The target is a BolA-like protein from Agaricomycetes, a class of fungi. Its binding site combines a helical surface with the adjoining edge of a β-sheet.

Target sequence: MLALRRLFPATARSFSTTAQRRSAPAAKASPSPPVLSEGEQIIHDKLAAKFSPSQLLVQDVSGGCGTFYAITISSNAFKGLPIVKQHKLVTETLKSDIEGFHGLQIKTIAT

Starting minibinder, 64 residues: QPGYEFALLNEPEYIPAESPDAPYEYILRAKFRLRGPDGTYLYFDFTSYVDRNGDSTLTLERLN

Modelled complex:
């Protein structure tokens, strides 16, 4: 009996007719809730910081172009304010963002 | 925010609903101007619909 040390045959390179690069799955297996777009996230974070709202919804309604947003915001900061002032506070908070908008819809709720 | 200035261009016009069946109680209408950091002026129509529950919806529409 020949005691042969581990002979692994040299790996024969075979030509594959299919050269597929298997990328590691960048599987974001994330069961996360609806993800805000970058524009929606910026607006949401500004309003959240300014008004500490009990309800805040921000939605791009321009088909992803970031040029028209629908906002619903409920906050104690609106209590005792006339409607024009409530809307003025929200638009002033977003004044740097509004430069890029064609339109904006804001529902304010005083709580 | 530095470089941005917001201004109403006129006193808001109060427009009561013409019918008790309208889905709102009154409209507030005005124009406003936004001055950006590069000195460019943007103009918007400000339209606020106020319903009988006290809920309101602002629509801003860019003019330029």
């Amino acid at each position: 009996m020949l005691a042969l040390r581990r002979l692994f045959p040299a790996t024969a390179r075979s030509f594959s007719t299919t050269a597929q690069r298997r990328s590691a799955p960048a599987a974001k297996a994330s069961p996360s809730p609806p993800v805000l777009s970058e524009g929606e996230q910026i607006i949401h974070d500004k309003l959240a910081a300014k008004f500490s709202p009990s309800q805040l919804l921000v939605q791009d309604v321009s088909g992803g172009c970031g040029t028209f947003y629908a906002i619903t915001i409920s906050s104690n900061a609106f209590k005792g304010l006339p409607i024009v002032k409530q809307h003025k506070l929200v638009t002033e908070t977003l004044k740097s963002d509004i430069e890029g908008f064609h339109g904006l819809q804001i529902k304010t709720i005083a709580t | 925010q530095p470089g941005y200035e917001f201004a109403l261009l006129n006193e808001p016009e109060y427009i009561p609903a013409e019918s008790p069946d309208a889905p709102y109680e009154y409209i507030l209408r005005a124009k406003f101007r936004l001055r950006g950091p590069d000195g460019t002026y943007l103009y918007f129509d400000f339209t606020s619909y106020v319903d009988r529950n006290g809920d309101s919806t602002l629509t801003l529409e860019r003019l330029n």

In the starting complex, the fifth strand of the binder pairs with the target backbone from H102 to T108, while other binder strands and loops cover the helical surface from I83 to E99. All structures and binding effects described here are computed, not measured. Each variant is made from the best design so far, called the baseline, and is compared with it.

The first variant combines Y to D at position 4 with L to H at position 34, and is predicted to be affinity-neutral. Binder Y4, in a loop, lies against target K95, S96 and E99 and hydrogen-bonds to K95 and E99, whereas D4 makes no lasting contact. On the third strand, H34 keeps the leucine's packing and adds a hydrogen bond to the target K95 backbone. Loss and gain may cancel, and neither change is kept.

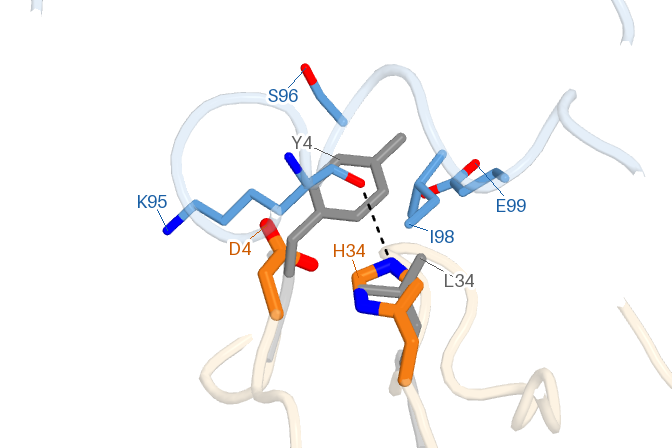
Y to D at position 4 and L to H at position 34, with old side chains in gray, new ones in orange, and target K95, S96, I98 and E99 in blue. Dashes in these pictures mark polar contacts in a single prediction; some don't hold up in repeat predictions, and the text doesn't count them.

Changing S to A at position 56 tightens the binder's predicted hold on the target. This fifth-strand residue gives up side-chain hydrogen bonds to target H87 and T108, but still touches I83 and pairs with T108, and its backbone now bonds to H87. A methyl group may be cheaper to bury here than a hydroxyl. A56 enters the baseline.

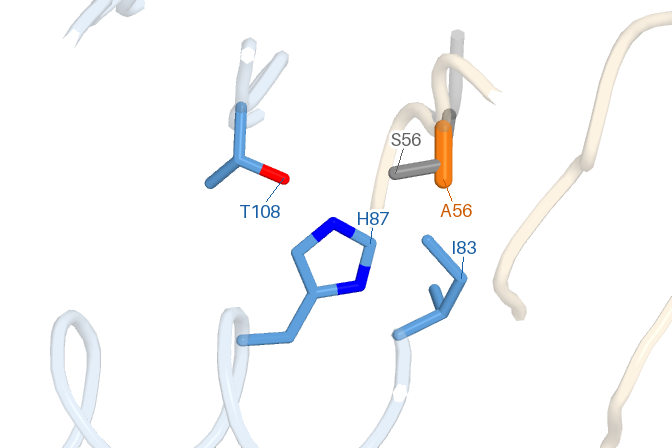
S to A at position 56, with target I83, H87 and T108.

Against this baseline, V to Y at position 50 sharply lowers predicted affinity. Binder V50, on the fourth strand, rests on target I83. The much larger tyrosine may not fit there, but the variant cannot be placed reliably on the target, so the cause is uncertain. Valine stays.

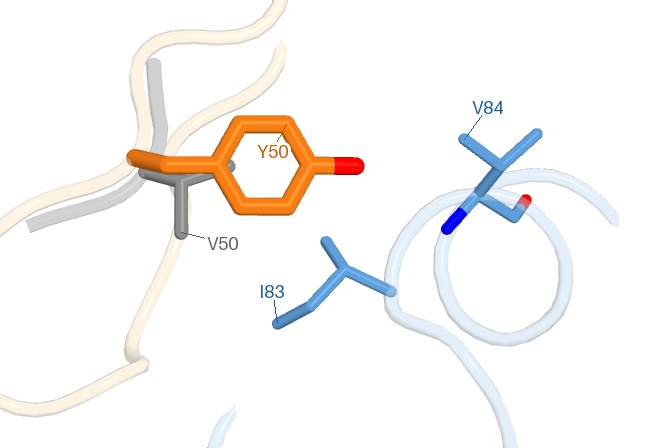
V to Y at position 50, with target I83 and V84.

All told, the variant with T to W at position 59 is expected to bind about as well as the baseline. The fifth-strand threonine only grazes target L104 and Q105, while tryptophan reaches F68 and lies against Q105. The added surface brings no clear benefit, and the change is dropped.

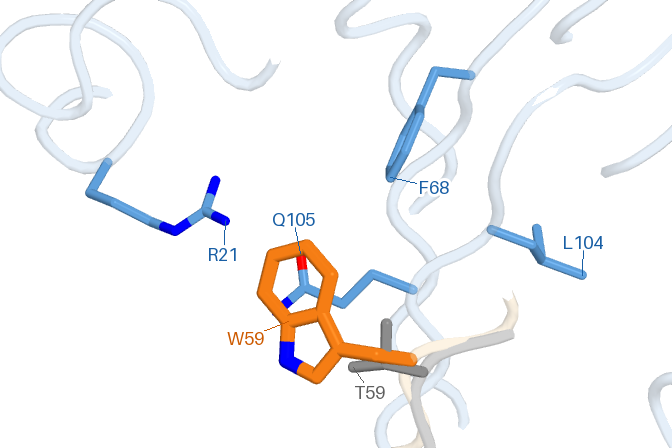
T to W at position 59, with target R21, F68, L104 and Q105 and the old binder overlaid on the new pose.

If the binder acquires L to F at position 58, the modelled complex becomes less stable. Both residues contact target H87 and I106 and maintain the fifth strand's pairing with I106. However, binder A56 loses its backbone bond to H87, suggesting that the ring disturbs the fit nearby. Leucine is retained.

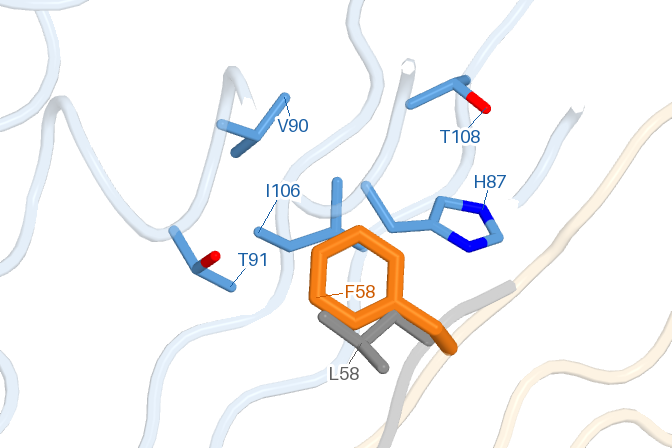
L to F at position 58, overlaid on the new pose with target H87, V90, T91, I106 and T108.

The change of A to L at position 56 is classed as affinity-reducing in the prediction. Leucine preserves the contacts with target I83 and T108 but loses the backbone bond to H87, and a new salt bridge from binder D55 to target K107 does not compensate. Together with the serine result, this suggests a preference for a small, nonpolar residue. Alanine stays.

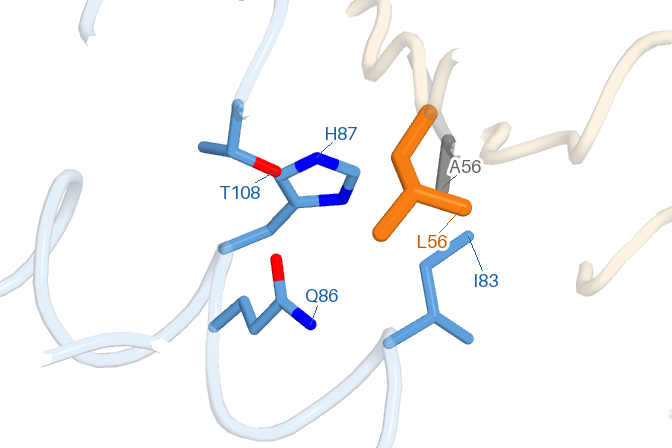
A to L at position 56, overlaid on the new pose with target I83, Q86, H87 and T108.

Changing Y to K at position 4 loosens the predicted hold. Lysine keeps none of the tyrosine's contacts with target K95, S96 and E99. Binder E5 gains a salt bridge to K95, but binder F46 and A56 lose contacts with target H87. The tyrosine thus appears useful and is kept; H34 may have masked its loss in the first variant.

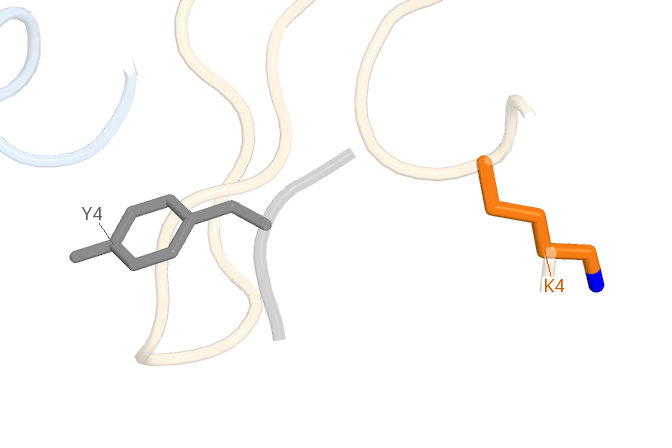
Y to K at position 4, overlaid on the new pose, with no target residue near enough to draw.

Relative to the baseline, P to N at position 12 lowers computed affinity. Either loop residue touches target V84, so that contact does not explain the result. Elsewhere, binder F6 shifts from target K88 to T91, and binder A56 loses its bond to H87. Proline, whose rigidity may help to position the binder, remains.

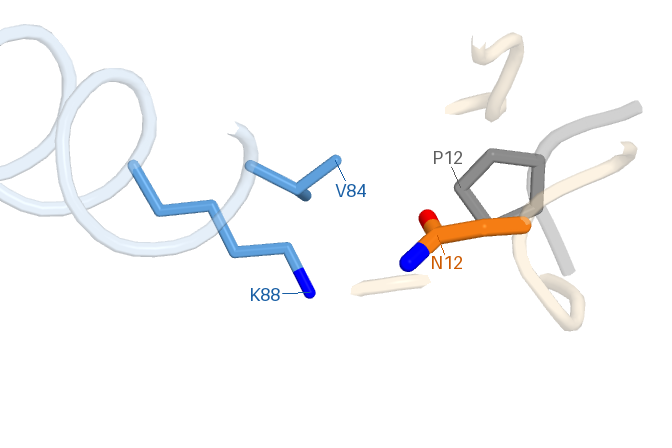
P to N at position 12, with target V84 and K88.

Overall, the variant with F to I at position 6 is predicted to bind far more strongly. In the baseline, this first-strand phenylalanine leans on target K88. Isoleucine instead meets T91 and E92, while binder F32 gains contact with target T91 and binder L34 with target K95. The smaller, branched side chain probably lets the sheet settle against the helix. I6 is carried forward.

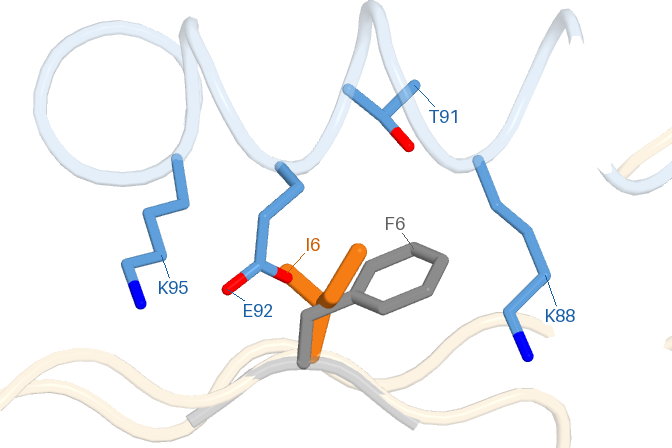
F to I at position 6, with target K88, T91, E92 and K95.

With L to D at position 8, the complex is expected to be much less stable. Binder L8, also on the first strand, lies along target K88. Aspartate forms no persistent contact despite its complementary charge, and binder Y4 and L34 lose their packing against target K95. The hydrocarbon portion of K88 seems to be the useful surface here, and leucine stays.

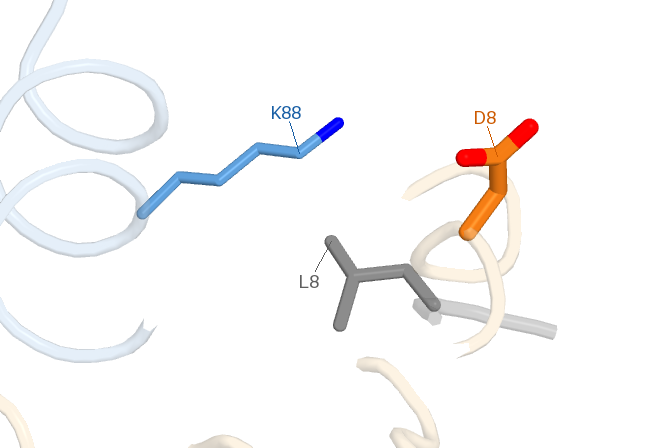
L to D at position 8, overlaid on the new pose with target K88.

The change of L to M at position 60 is computed to be strongly affinity-reducing. Methionine keeps the fifth strand's packing and pairing with target L104 and also reaches T91. Meanwhile, binder F32 loses contact with target T91, A56 with H87, and T57 with K107. The longer side chain may displace its neighbors, and it is not adopted.

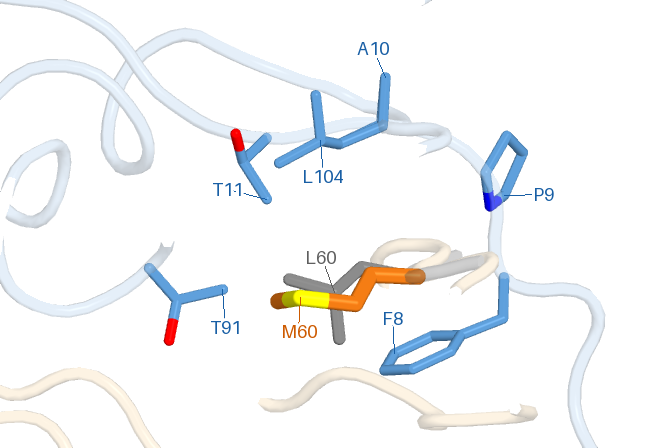
L to M at position 60, overlaid on the new pose with target residues including T91 and L104.

Changing E to S at position 61 leaves the predicted hold about as it was. Both fifth-strand residues only brush target H102, which suggests that size and charge matter little here. The baseline keeps E61.

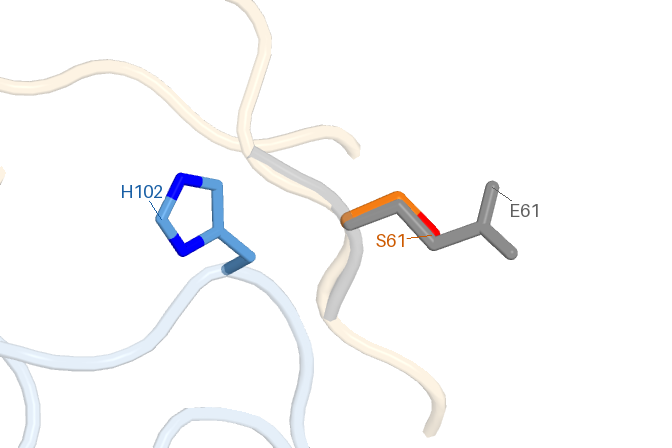
E to S at position 61, with target H102.

Compared with the baseline, F to Y at position 44 lowers predicted affinity. Both rings extend from the fourth strand onto target I98, and tyrosine adds a hydrogen bond to that residue's backbone. The bond may not repay the cost of removing water from the hydroxyl. Phenylalanine is retained.

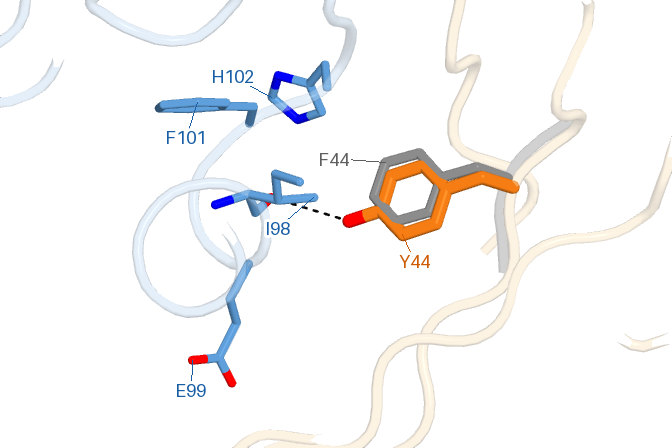
F to Y at position 44, with target I98, E99, F101 and H102.

Taken together, F to W at position 46 and T to V at position 59 give stronger modelled binding. On the fourth strand, W46 covers target K88 as well as the H87 that phenylalanine touched. V59, like threonine, only skims target L104 and Q105, and binder R62 gains a hydrogen bond to target H102. The broader ring is a plausible contributor, but neither change is tested alone. Both join the baseline.

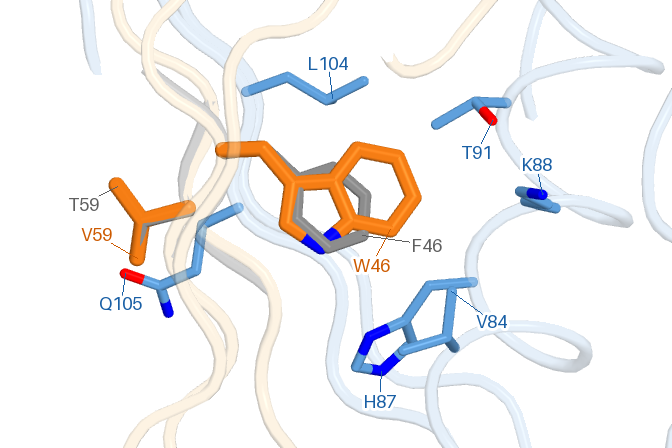
F to W at position 46 and T to V at position 59, with target V84, H87, K88, T91, L104 and Q105.

If the binder takes I to Y at position 6 and P to I at position 37, the complex is predicted to be far less stable. Y6 hydrogen-bonds to target T91 but loses the isoleucine's contact with K95, while I37 brings a loop position newly onto target E99. Binder Q1, Y4 and F32 also lose interactions. The result fits the earlier disadvantage of a ring at position 6, although the two effects cannot be separated. Neither change is kept.

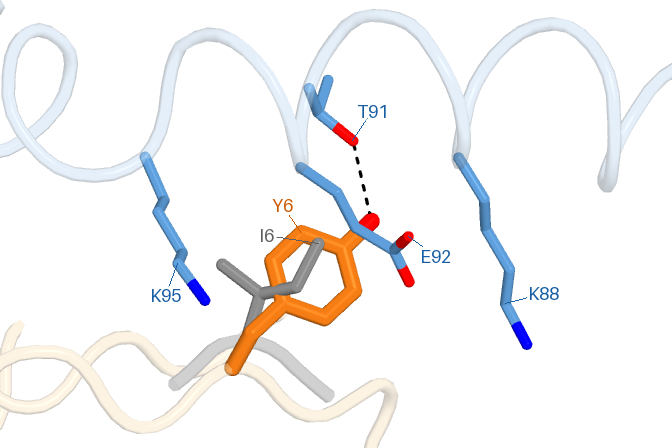
I to Y at position 6, with target K88, T91, E92 and K95.

The pairing of L to A at position 28 with L to V at position 42 is predicted to be affinity-neutral. The shorter side chains, on the third and fourth strands, largely withdraw from target I83 and E99, respectively, and binder R62 loses a hydrogen bond to target H102. These contacts appear dispensable, but the baseline is unchanged.

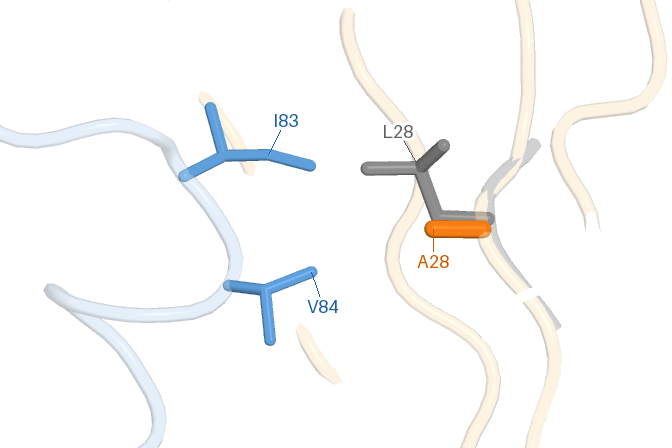
L to A at position 28, with target I83 and V84.

Changing Y to F at position 24 keeps computed affinity near baseline. The loop tyrosine scarcely reaches target M1, and phenylalanine is similarly marginal against target M1 and L4. The hydroxyl seems to matter little, and the change is not carried forward.

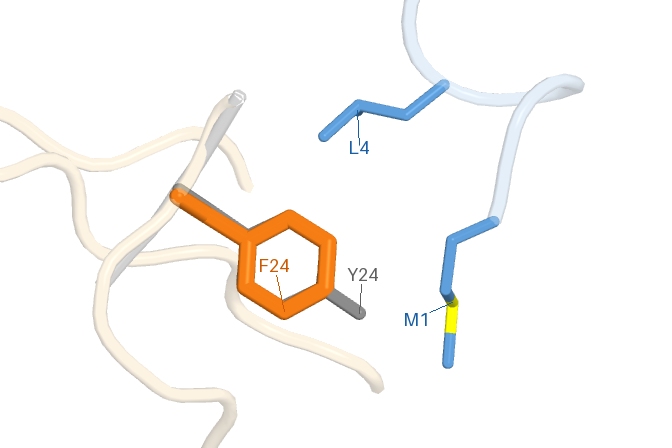
Y to F at position 24, with target M1 and L4.

The best design overall carries F to I at position 6, F to W at position 46, S to A at position 56 and T to V at position 59. It is predicted to bind far more strongly than the start, and its interface is modelled with confidence.

Final sequence: QPGYEIALLNEPEYIPAESPDAPYEYILRAKFRLRGPDGTYLYFDWTSYVDRNGDATLVLERLN

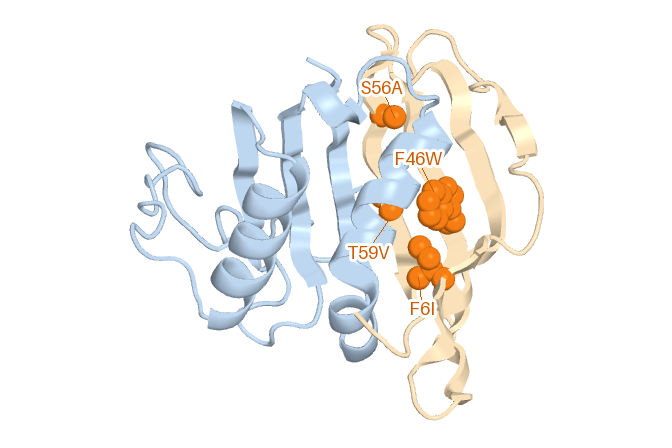
The final complex, with the target in pale blue, the binder in pale orange and side chains that differ from the start as orange spheres.

The predictions favor a binder that pairs with the target's sheet edge through the backbones of positions 56, 58, 60 and 62, with a small alanine at 56 and leucines at 58 and 60. Against the helical surface, they favor a branched aliphatic residue at binder position 6, leucine at 8, a compact valine at 50 and phenylalanine at 44, supported by Y4 and P12 in the loops. Tryptophan at 46 is favored in combination with valine at 59, while positions 24, 28, 42 and 61 tolerate the changes tried.

The predictions disfavor extra bulk at binder positions 50, 56 and 58, methionine at 60, aspartate at 8, lysine at 4 and probably aromatic rings at 6. An added hydrogen bond or salt bridge does not ensure better predicted binding to this target, which appears mainly to reward nonpolar side chains of well-matched size around an intact strand pairing.